A nanobody against a Bacteroidales sorting domain protein

The surface covered by the binder was a set of strands and their adjoining loops on a Bacteroidales target, the secretion system C-terminal sorting domain-containing protein. It offered isoleucines and tyrosines, a few charged side chains and a loop of small residues. Nothing was measured at the bench, and all structures and binding outcomes here were computed.

Target sequence: MEKNIQIYPNPTKGRLKVEIAGYENSDRCILRIYNASGQQIFSTHATSSRTELDLSSRANGIYILYISLNDRETTWKIIKK

Starting nanobody (VHH): QVQLVESGGGLVQAGGSLRLSCAASGNISGELLMGWYRQTPGSQRELVATIFTENVPNAGNTNYVDSVKGRFTISGDNAKNTVYLQMSSLKPEDTAVYYCNLLILNRRRGRIDGYWGQGTQVTVSS

Backbone model:
């Protein structure tokens, strides 16, 4: 089964969701957020098809959301306004 | 080892232009995001502009701090592993050391590594 990742809202005022269509409880999914200078500011594992992430306490700007889903890595630009 | 070398800084009068260059060398497989920051004495480094260098889906996307929009342009030359910052309509408050930053996706380790150059001085006289 193909799995699709959706991340919204983007831009965000601070809160965003990572939604994985086709998520299964056996999936291994790591979510990490980095600021534009490469510092990791958050790391967690998905425990369901939907994970809420919160950047409300962080400066406005560009962030990188790194996702490893069953060892397949993707990166996403997140704009916090 | 990854190295970033900035060049193109100097002294310029207000209203003038400069073009900064940042050349990346070493093992730069997986480069993701390059950017320019600036810093004045006693302050933290401020983000100026970024450009995604990865091919899909965000390649070429840019972002700027509000104070430089319409005056500065970031661009890249992937063949030379180089990014540029074209600075126009320079103001005295643009005076700073400008630093290049590179983020690399390290797929073997599952993380993003960040690298900085040594900086290039830009001085804008009134």
């Amino acid at each position: 089964m193909e799995k699709n990742i959706q991340i919204y809202p983007n831009p965000t005022k601070g809160r965003l969701k990572v939604e994985i269509a086709g998520y299964e409880n056996s999936d291994r999914c790591i979510l990490r957020i980095y600021n534009a200078s490469g510092q990791q500011i958050f790391s967690t594992h998905a425990t369901s098809s939907r994970t809420e992430l919160d950047l409300s306490s962080r400066a406005n700007g560009i962030y990188i959301l790194y996702i490893s889903l069953n060892d397949r890595e993707t990166t996403w630009k997140i704009i916090k306004k | 080892q990854v190295q970033l070398v900035e060049s193109g800084g100097g002294l310029v009068q207000a209203g003038g232009s400069l073009r900064l260059s940042c050349a990346a060398s070493g093992n730069i497989s997986g480069e993701l995001l390059m950017g320019w920051y600036r810093q004045t004495p006693g302050s933290q480094r401020e983000l100026v502009a970024t450009i995604f260098t990865e091919n899909v889906p965000n390649a070429g996307n840019t972002n700027y701090v509000d104070s430089v929009k319409g005056r500065f342009t970031i661009s890249g030359d992937n063949a030379k592993n180089t990014v540029y910052l074209q600075m126009s309509s320079l103001k005295p408050e643009d005076t700073a050391v400008y630093y290049c930053n590179l983020l690399i996706l390290n797929r073997r380790r599952g993380r993003i590594d960040g690298y900085w150059g040594q900086g290039t001085q830009v001085t804008v006289s009134s």

Residues were numbered sequentially along each chain, not by an antibody scheme. In the starting model, binder L33, Y37, L103 and W116 gathered around the target's A36–G38 loop. Binder F52, L105 and I112 lay against the strands, and binder R107 formed a salt bridge with target E73. Each trial altered the incumbent, the best binder design up to that point.

Trial 1. R to F at position 111 appeared to improve predicted binding, and the variant became the incumbent. This CDR3 arginine had grazed target R32 and Y34, and the phenylalanine only brushed Y34. The binder shifted, bringing its L33 against target I62 and K77 and its Y37 against target G61. The benefit may have come from that repositioning, since the new ring made little contact.

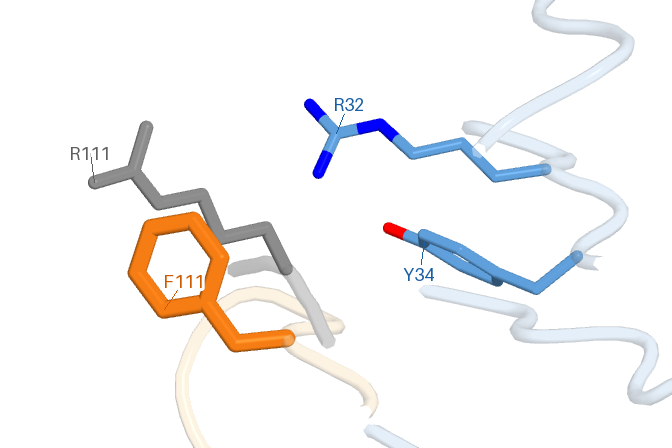
R to F at position 111 is shown near target R32 and Y34, with the old side chain gray, the new one orange and target residues blue. The close-ups each come from a single predicted structure, whose polar contacts are dashed; the text goes by what most predictions agree on, which may be fewer bonds.

Trial 2. Were the binder to take on L to Q at position 33 and G to V at position 110, the predicted result would be a large loss of binding. In CDR1, L33 had rested on target I62 and K77, while the backbone of G110 in CDR3 had hydrogen-bonded to target Y34. The variant could not be placed reliably, and neither substitution could be blamed alone.

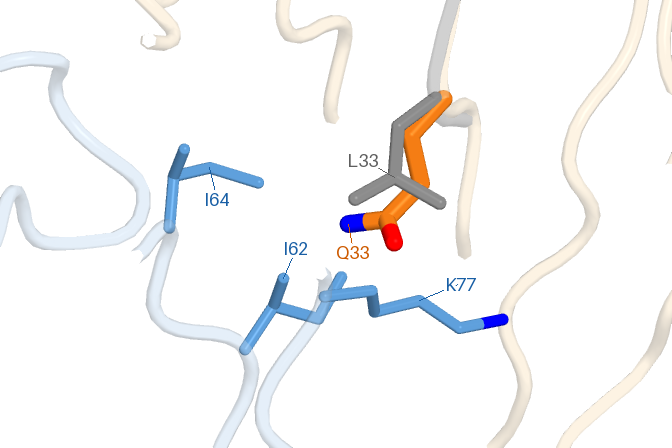
L to Q at position 33 is overlaid on the earlier pose, beside target I62, I64 and K77.

Trial 3. Against the incumbent, N to D at position 101 was predicted to leave a far poorer binder. The CDR3 asparagine had hydrogen-bonded to the backbone of target A36, and the variant had no dependable pose. Aspartate is similar in size but charged and lacks the amide's hydrogen-bond donor, so it probably sat badly against that backbone.

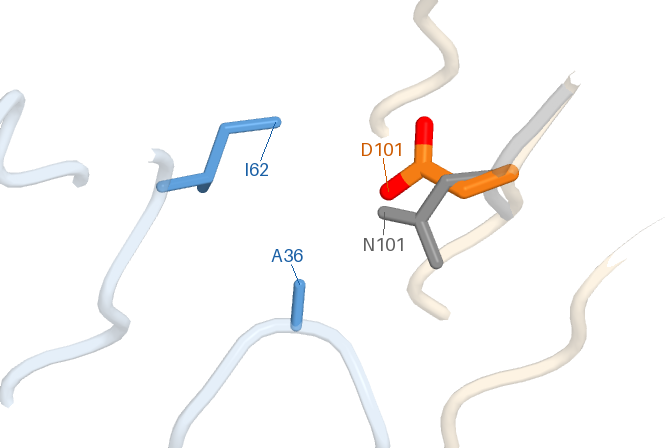
N to D at position 101 is overlaid on the earlier pose, beside target A36 and I62.

Trial 4. P to K at position 57 with G to F at position 110 appeared to improve modelled binding, and both were carried forward. In CDR2, the proline had lacked a steady contact, whereas the lysine lay against target W76. Binder F110 exchanged glycine's backbone hydrogen bond to target Y34 for packing against target Y34, Y66 and T75, a patch chemically suited to an aromatic ring. Binder N58 also gained a backbone hydrogen bond to target N10. The two substitutions' shares were not separated.

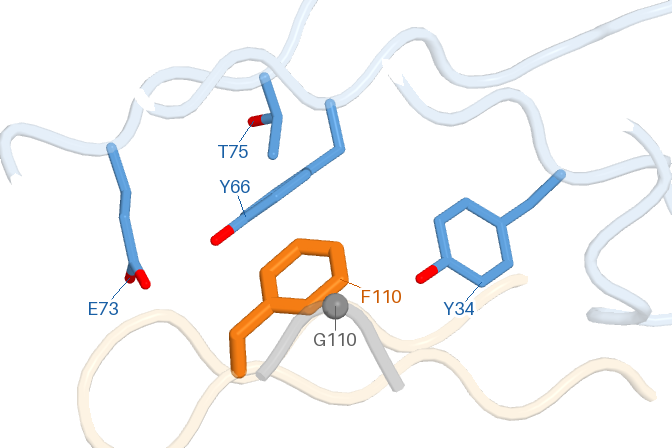
G to F at position 110 is shown with target Y34, Y66, E73 and T75, the old binder overlaid on the new pose.

Trial 5. Taking on L to I at position 32, F to R at position 111 and D to E at position 113 resulted in a predicted improvement, and all three were kept. None of these positions held a steady target contact before or after, and binder N58 lost its bond to target N10. The contacts did not explain the gain, which came even though it reversed the substitution of trial 1.

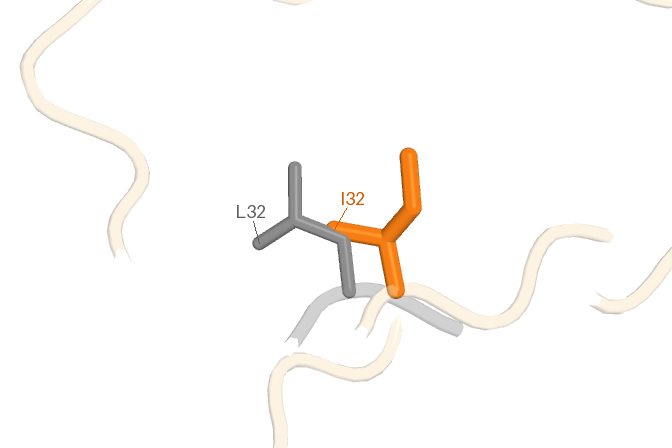
L to I at position 32 is shown, with no target residue near enough to draw.

Trial 6. Against the incumbent, L to I at position 103 was predicted to make a better binder, and it was adopted. The CDR3 leucine had touched target A36, I62 and I64, while isoleucine kept A36 and I62. Its branch nearer the backbone may have fitted this nonpolar junction of loop and strand better, despite the shorter reach.

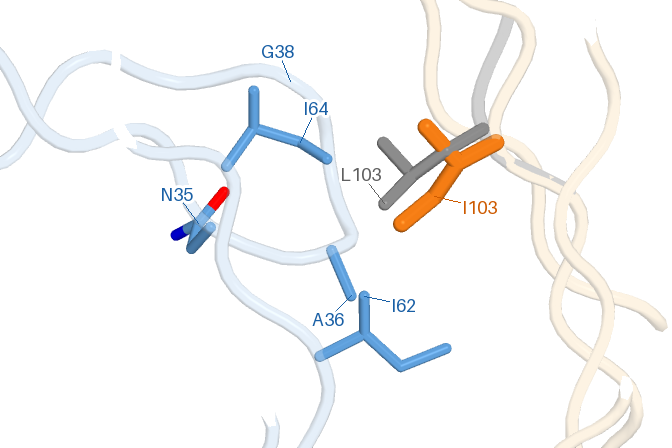
L to I at position 103 is shown among target N35, A36, G38, I62 and I64.

Trial 7. L to R at position 105 appeared to impair predicted binding and was dropped. The CDR3 leucine had only skimmed target T75, and arginine pressed against it more fully. Elsewhere, however, binder E31 lost its packing and salt bridge with target K77, and binder L47 left target N60. Accommodating the long, charged side chain may have cost more than the local contact returned.

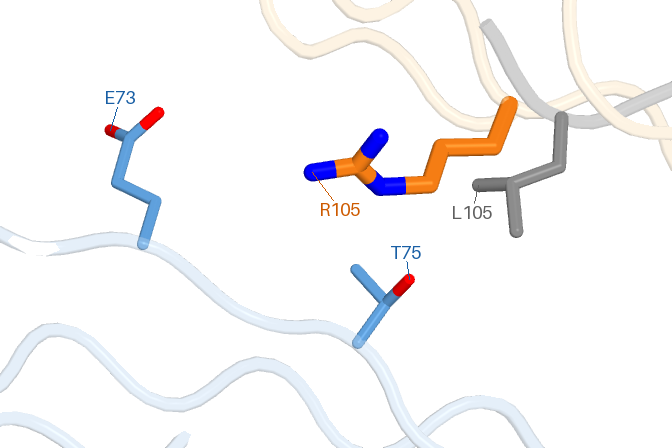
L to R at position 105 is shown beside target E73 and T75.

Trial 8. Were the binder to take on E to Y at position 54 and F to W at position 110, the expected result would be weaker binding. In CDR2, E54 had brushed target K77, and tyrosine found no steady partner. Binder W110 kept target Y66 and gained packing and a hydrogen bond with target E73, but gave up Y34 and T75. The salt bridge from binder E31 to target K77 also went. Neither substitution was kept.

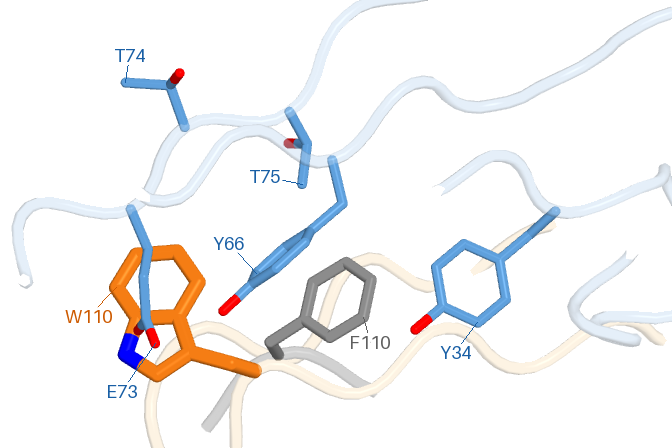
F to W at position 110 is shown with target Y34, Y66, E73, T74 and T75.

Trial 9. Against the incumbent, L to M at position 33, I to L at position 103 and F to G at position 110 were predicted to leave a much poorer binder. Position 33 traded target K77 for a glancing touch on A36, and position 103 lost target I62. Glycine replaced the ring's packing with backbone hydrogen bonds to target R32 and Y66. The pose moved, and new contacts elsewhere apparently did not compensate.

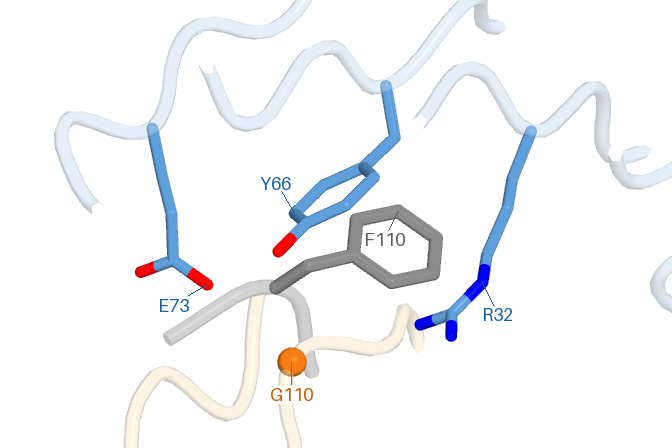
F to G at position 110 is shown with target R32, Y66 and E73, the old binder overlaid on the new pose.

Trial 10. N to P at position 101, L to Q at position 105 and I to L at position 112 appeared to impair modelled binding severely. Binder Q105 reached target Y66 and hydrogen-bonded to E73. Binder L112 kept target Y34 and I64, adding Y66 and a backbone bond to Y34. Proline, however, lost the bond to target A36, and in the shifted pose binder W116 lost its hold on target A36 and S37. Losses at the loop plausibly outweighed gains on the strands.

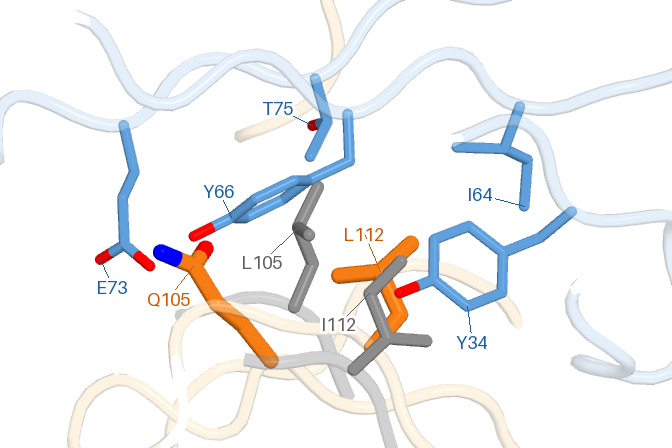
I to L at position 112 and L to Q at position 105 are shown in the new pose with target Y34, I64, Y66, E73 and T75.

Trial 11. Taking on E to R at position 31, I to L at position 103 and F to G at position 110 resulted in a large predicted loss of binding. In CDR1, arginine forfeited the salt bridge to target K77, as a charge reversal would suggest. The binder shifted, position 103 moved from target A36 and I62 to S37 and G38, and backbone bonds again replaced the ring's packing at position 110. Any of these could have contributed.

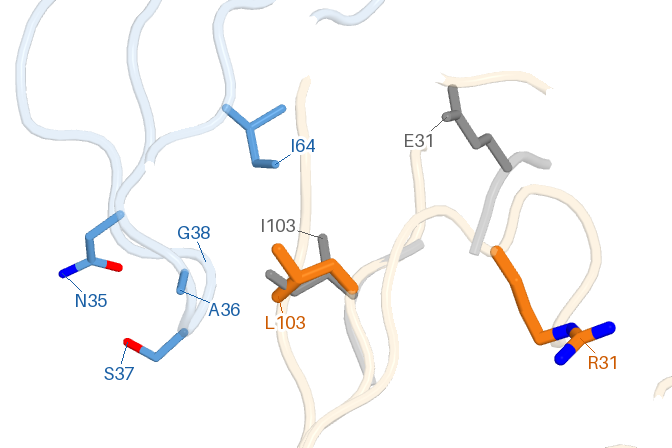
I to L at position 103 and E to R at position 31 are shown in the new pose with target N35, A36, S37, G38 and I64.

Trial 12. Against the incumbent, T to R at position 50 was predicted to give a far weaker binder. Both side chains at this CDR2 position contacted target I62, but binder E31, L47 and N63 lost their packing against target K77, N60 and I79, respectively. A bulky, charged residue facing an isoleucine probably disturbed the surrounding fit.

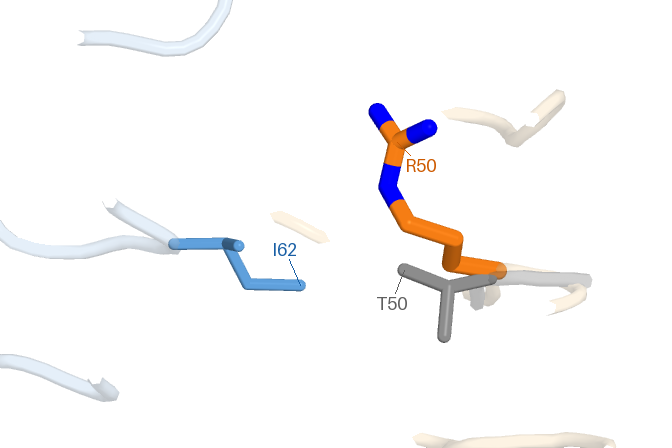
T to R at position 50 is shown beside target I62, the old binder overlaid on the new pose.

Trial 13. E to R at position 31, L to M at position 33 and F to G at position 110 appeared to weaken predicted binding greatly. Both CDR1 positions let go of target K77, glycine offered only a backbone bond to target R32, and the pose shifted. As in trials 9 and 11, removal of binder F110 accompanied a large loss, though it was not isolated.

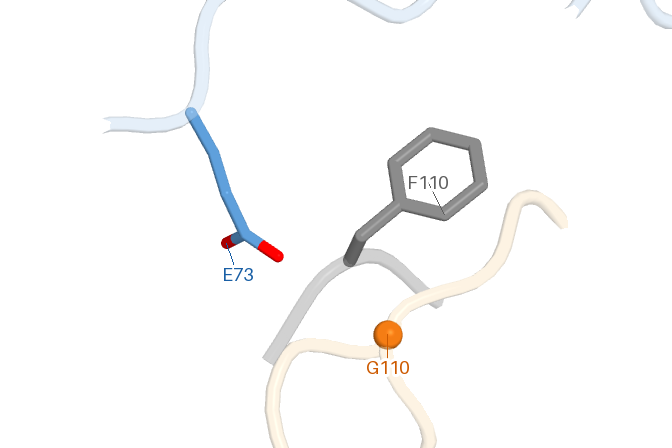
F to G at position 110 is shown near target E73, the old binder overlaid on the new pose.

Trial 14. Were the binder to take on N to M at position 101, the computed result would be a steep loss of binding. Methionine replaced the hydrogen bond to target A36 with packing against A36 and I62, and binder Y64 lost its backbone bond to target K81. The longer side chain may have crowded the site.

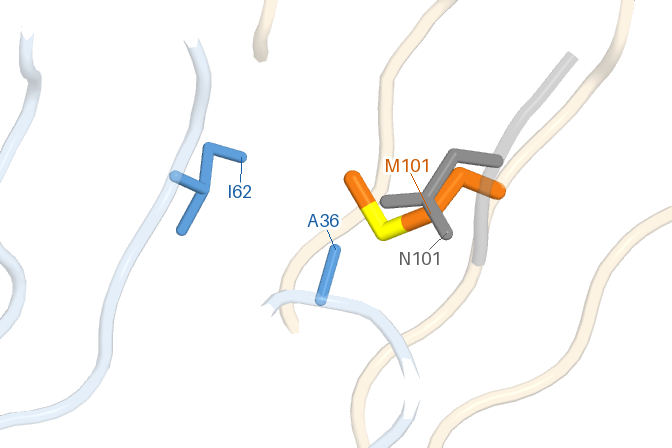
N to M at position 101 is shown beside target A36 and I62.

Trial 15. Against the incumbent, N to S at position 101 was predicted to leave binding about unchanged, so asparagine stayed. Serine merely grazed target A36 and lacked the hydrogen bond. That bond therefore seemed dispensable, suggesting that aspartate had suffered for its charge and methionine for its length or nonpolar character.

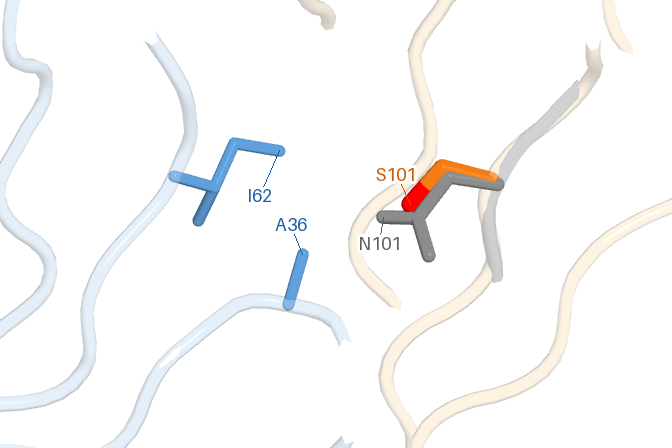
N to S at position 101 is shown beside target A36 and I62.

Trial 16. G to A at position 114 appeared to improve predicted binding and entered the incumbent. The CDR3 glycine had lightly touched target A36, S37 and G38, whereas alanine settled against S37. Its methyl group may have filled a small gap or steadied the binder's backbone.

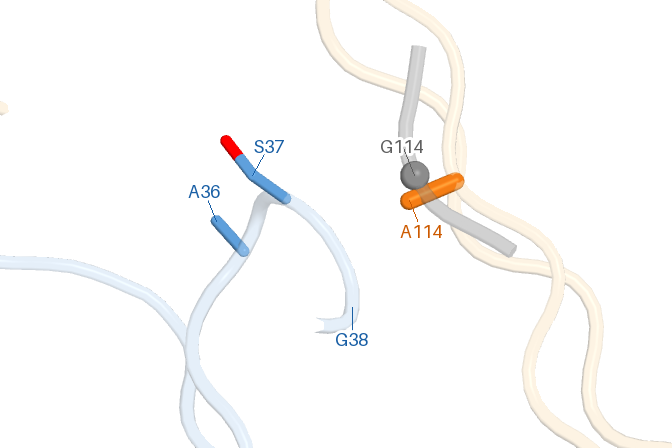
G to A at position 114 is shown with target A36, S37 and G38.

Trial 17. Taking on E to Q at position 31 and I to D at position 112 resulted in a large predicted loss of binding, and no reliable pose emerged. Glutamine removed the charge that had paired with target K77, while aspartate put a charge where isoleucine had lain against target Y34 and I64. Either or both could have been responsible.

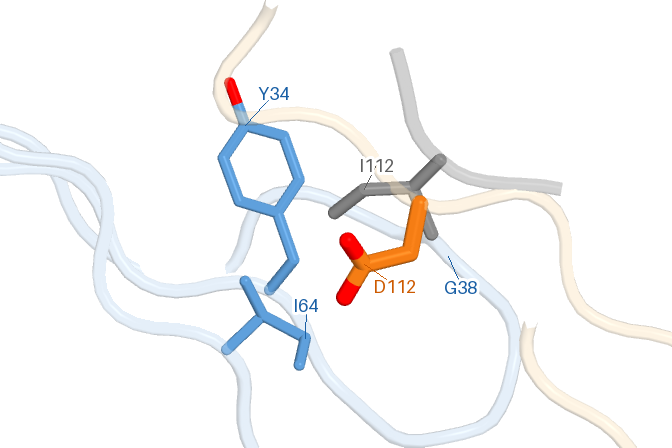
I to D at position 112 is overlaid on the earlier pose, beside target Y34, G38 and I64.

The best design was the incumbent from trial 16, which had a confidently modelled interface and was predicted to bind far better than the start. It differed from the start in carrying I32, K57, I103, F110, E113 and A114.

Final sequence: QVQLVESGGGLVQAGGSLRLSCAASGNISGEILMGWYRQTPGSQRELVATIFTENVKNAGNTNYVDSVKGRFTISGDNAKNTVYLQMSSLKPEDTAVYYCNLIILNRRRFRIEAYWGQGTQVTVSS

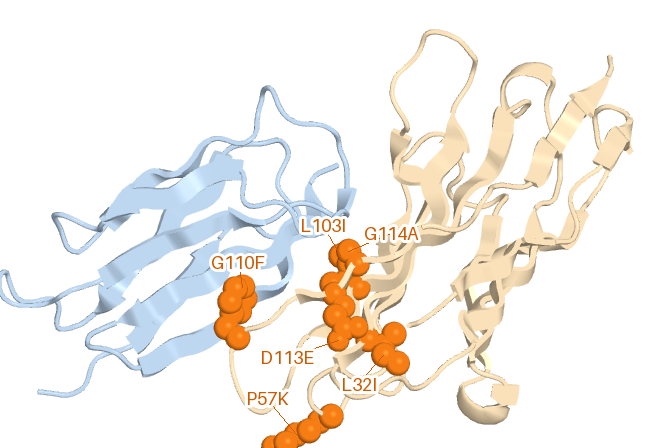
The whole final complex is shown with the target pale blue, the binder pale orange and side chains that differ from the start as orange spheres.

Overall, the predictions favored nonpolar cover for the target's strands: binder F110 on target Y34, Y66 and T75, binder I112 on target Y34 and I64, binder L105 on target I64, and binder I103 on target A36 and I62. Beside the target's A36–G38 loop they favored compact, neutral binder residues, with asparagine or serine at position 101 and alanine at 114. Target K77 was met by the binder's acidic E31 and nonpolar L33, although neither was varied alone. Binder Y37, L47, F52, N63, Y64 and W116 also carried the interface but were never substituted.

The predictions disfavored arginine at binder positions 50 and 105, and aspartate or methionine at 101. Less directly, the combined trials argued against removing the acid at 31, replacing the phenylalanine at 110 or putting a charge at 112. A new local contact was a poor guide to predicted binding when established contacts elsewhere were lost with it.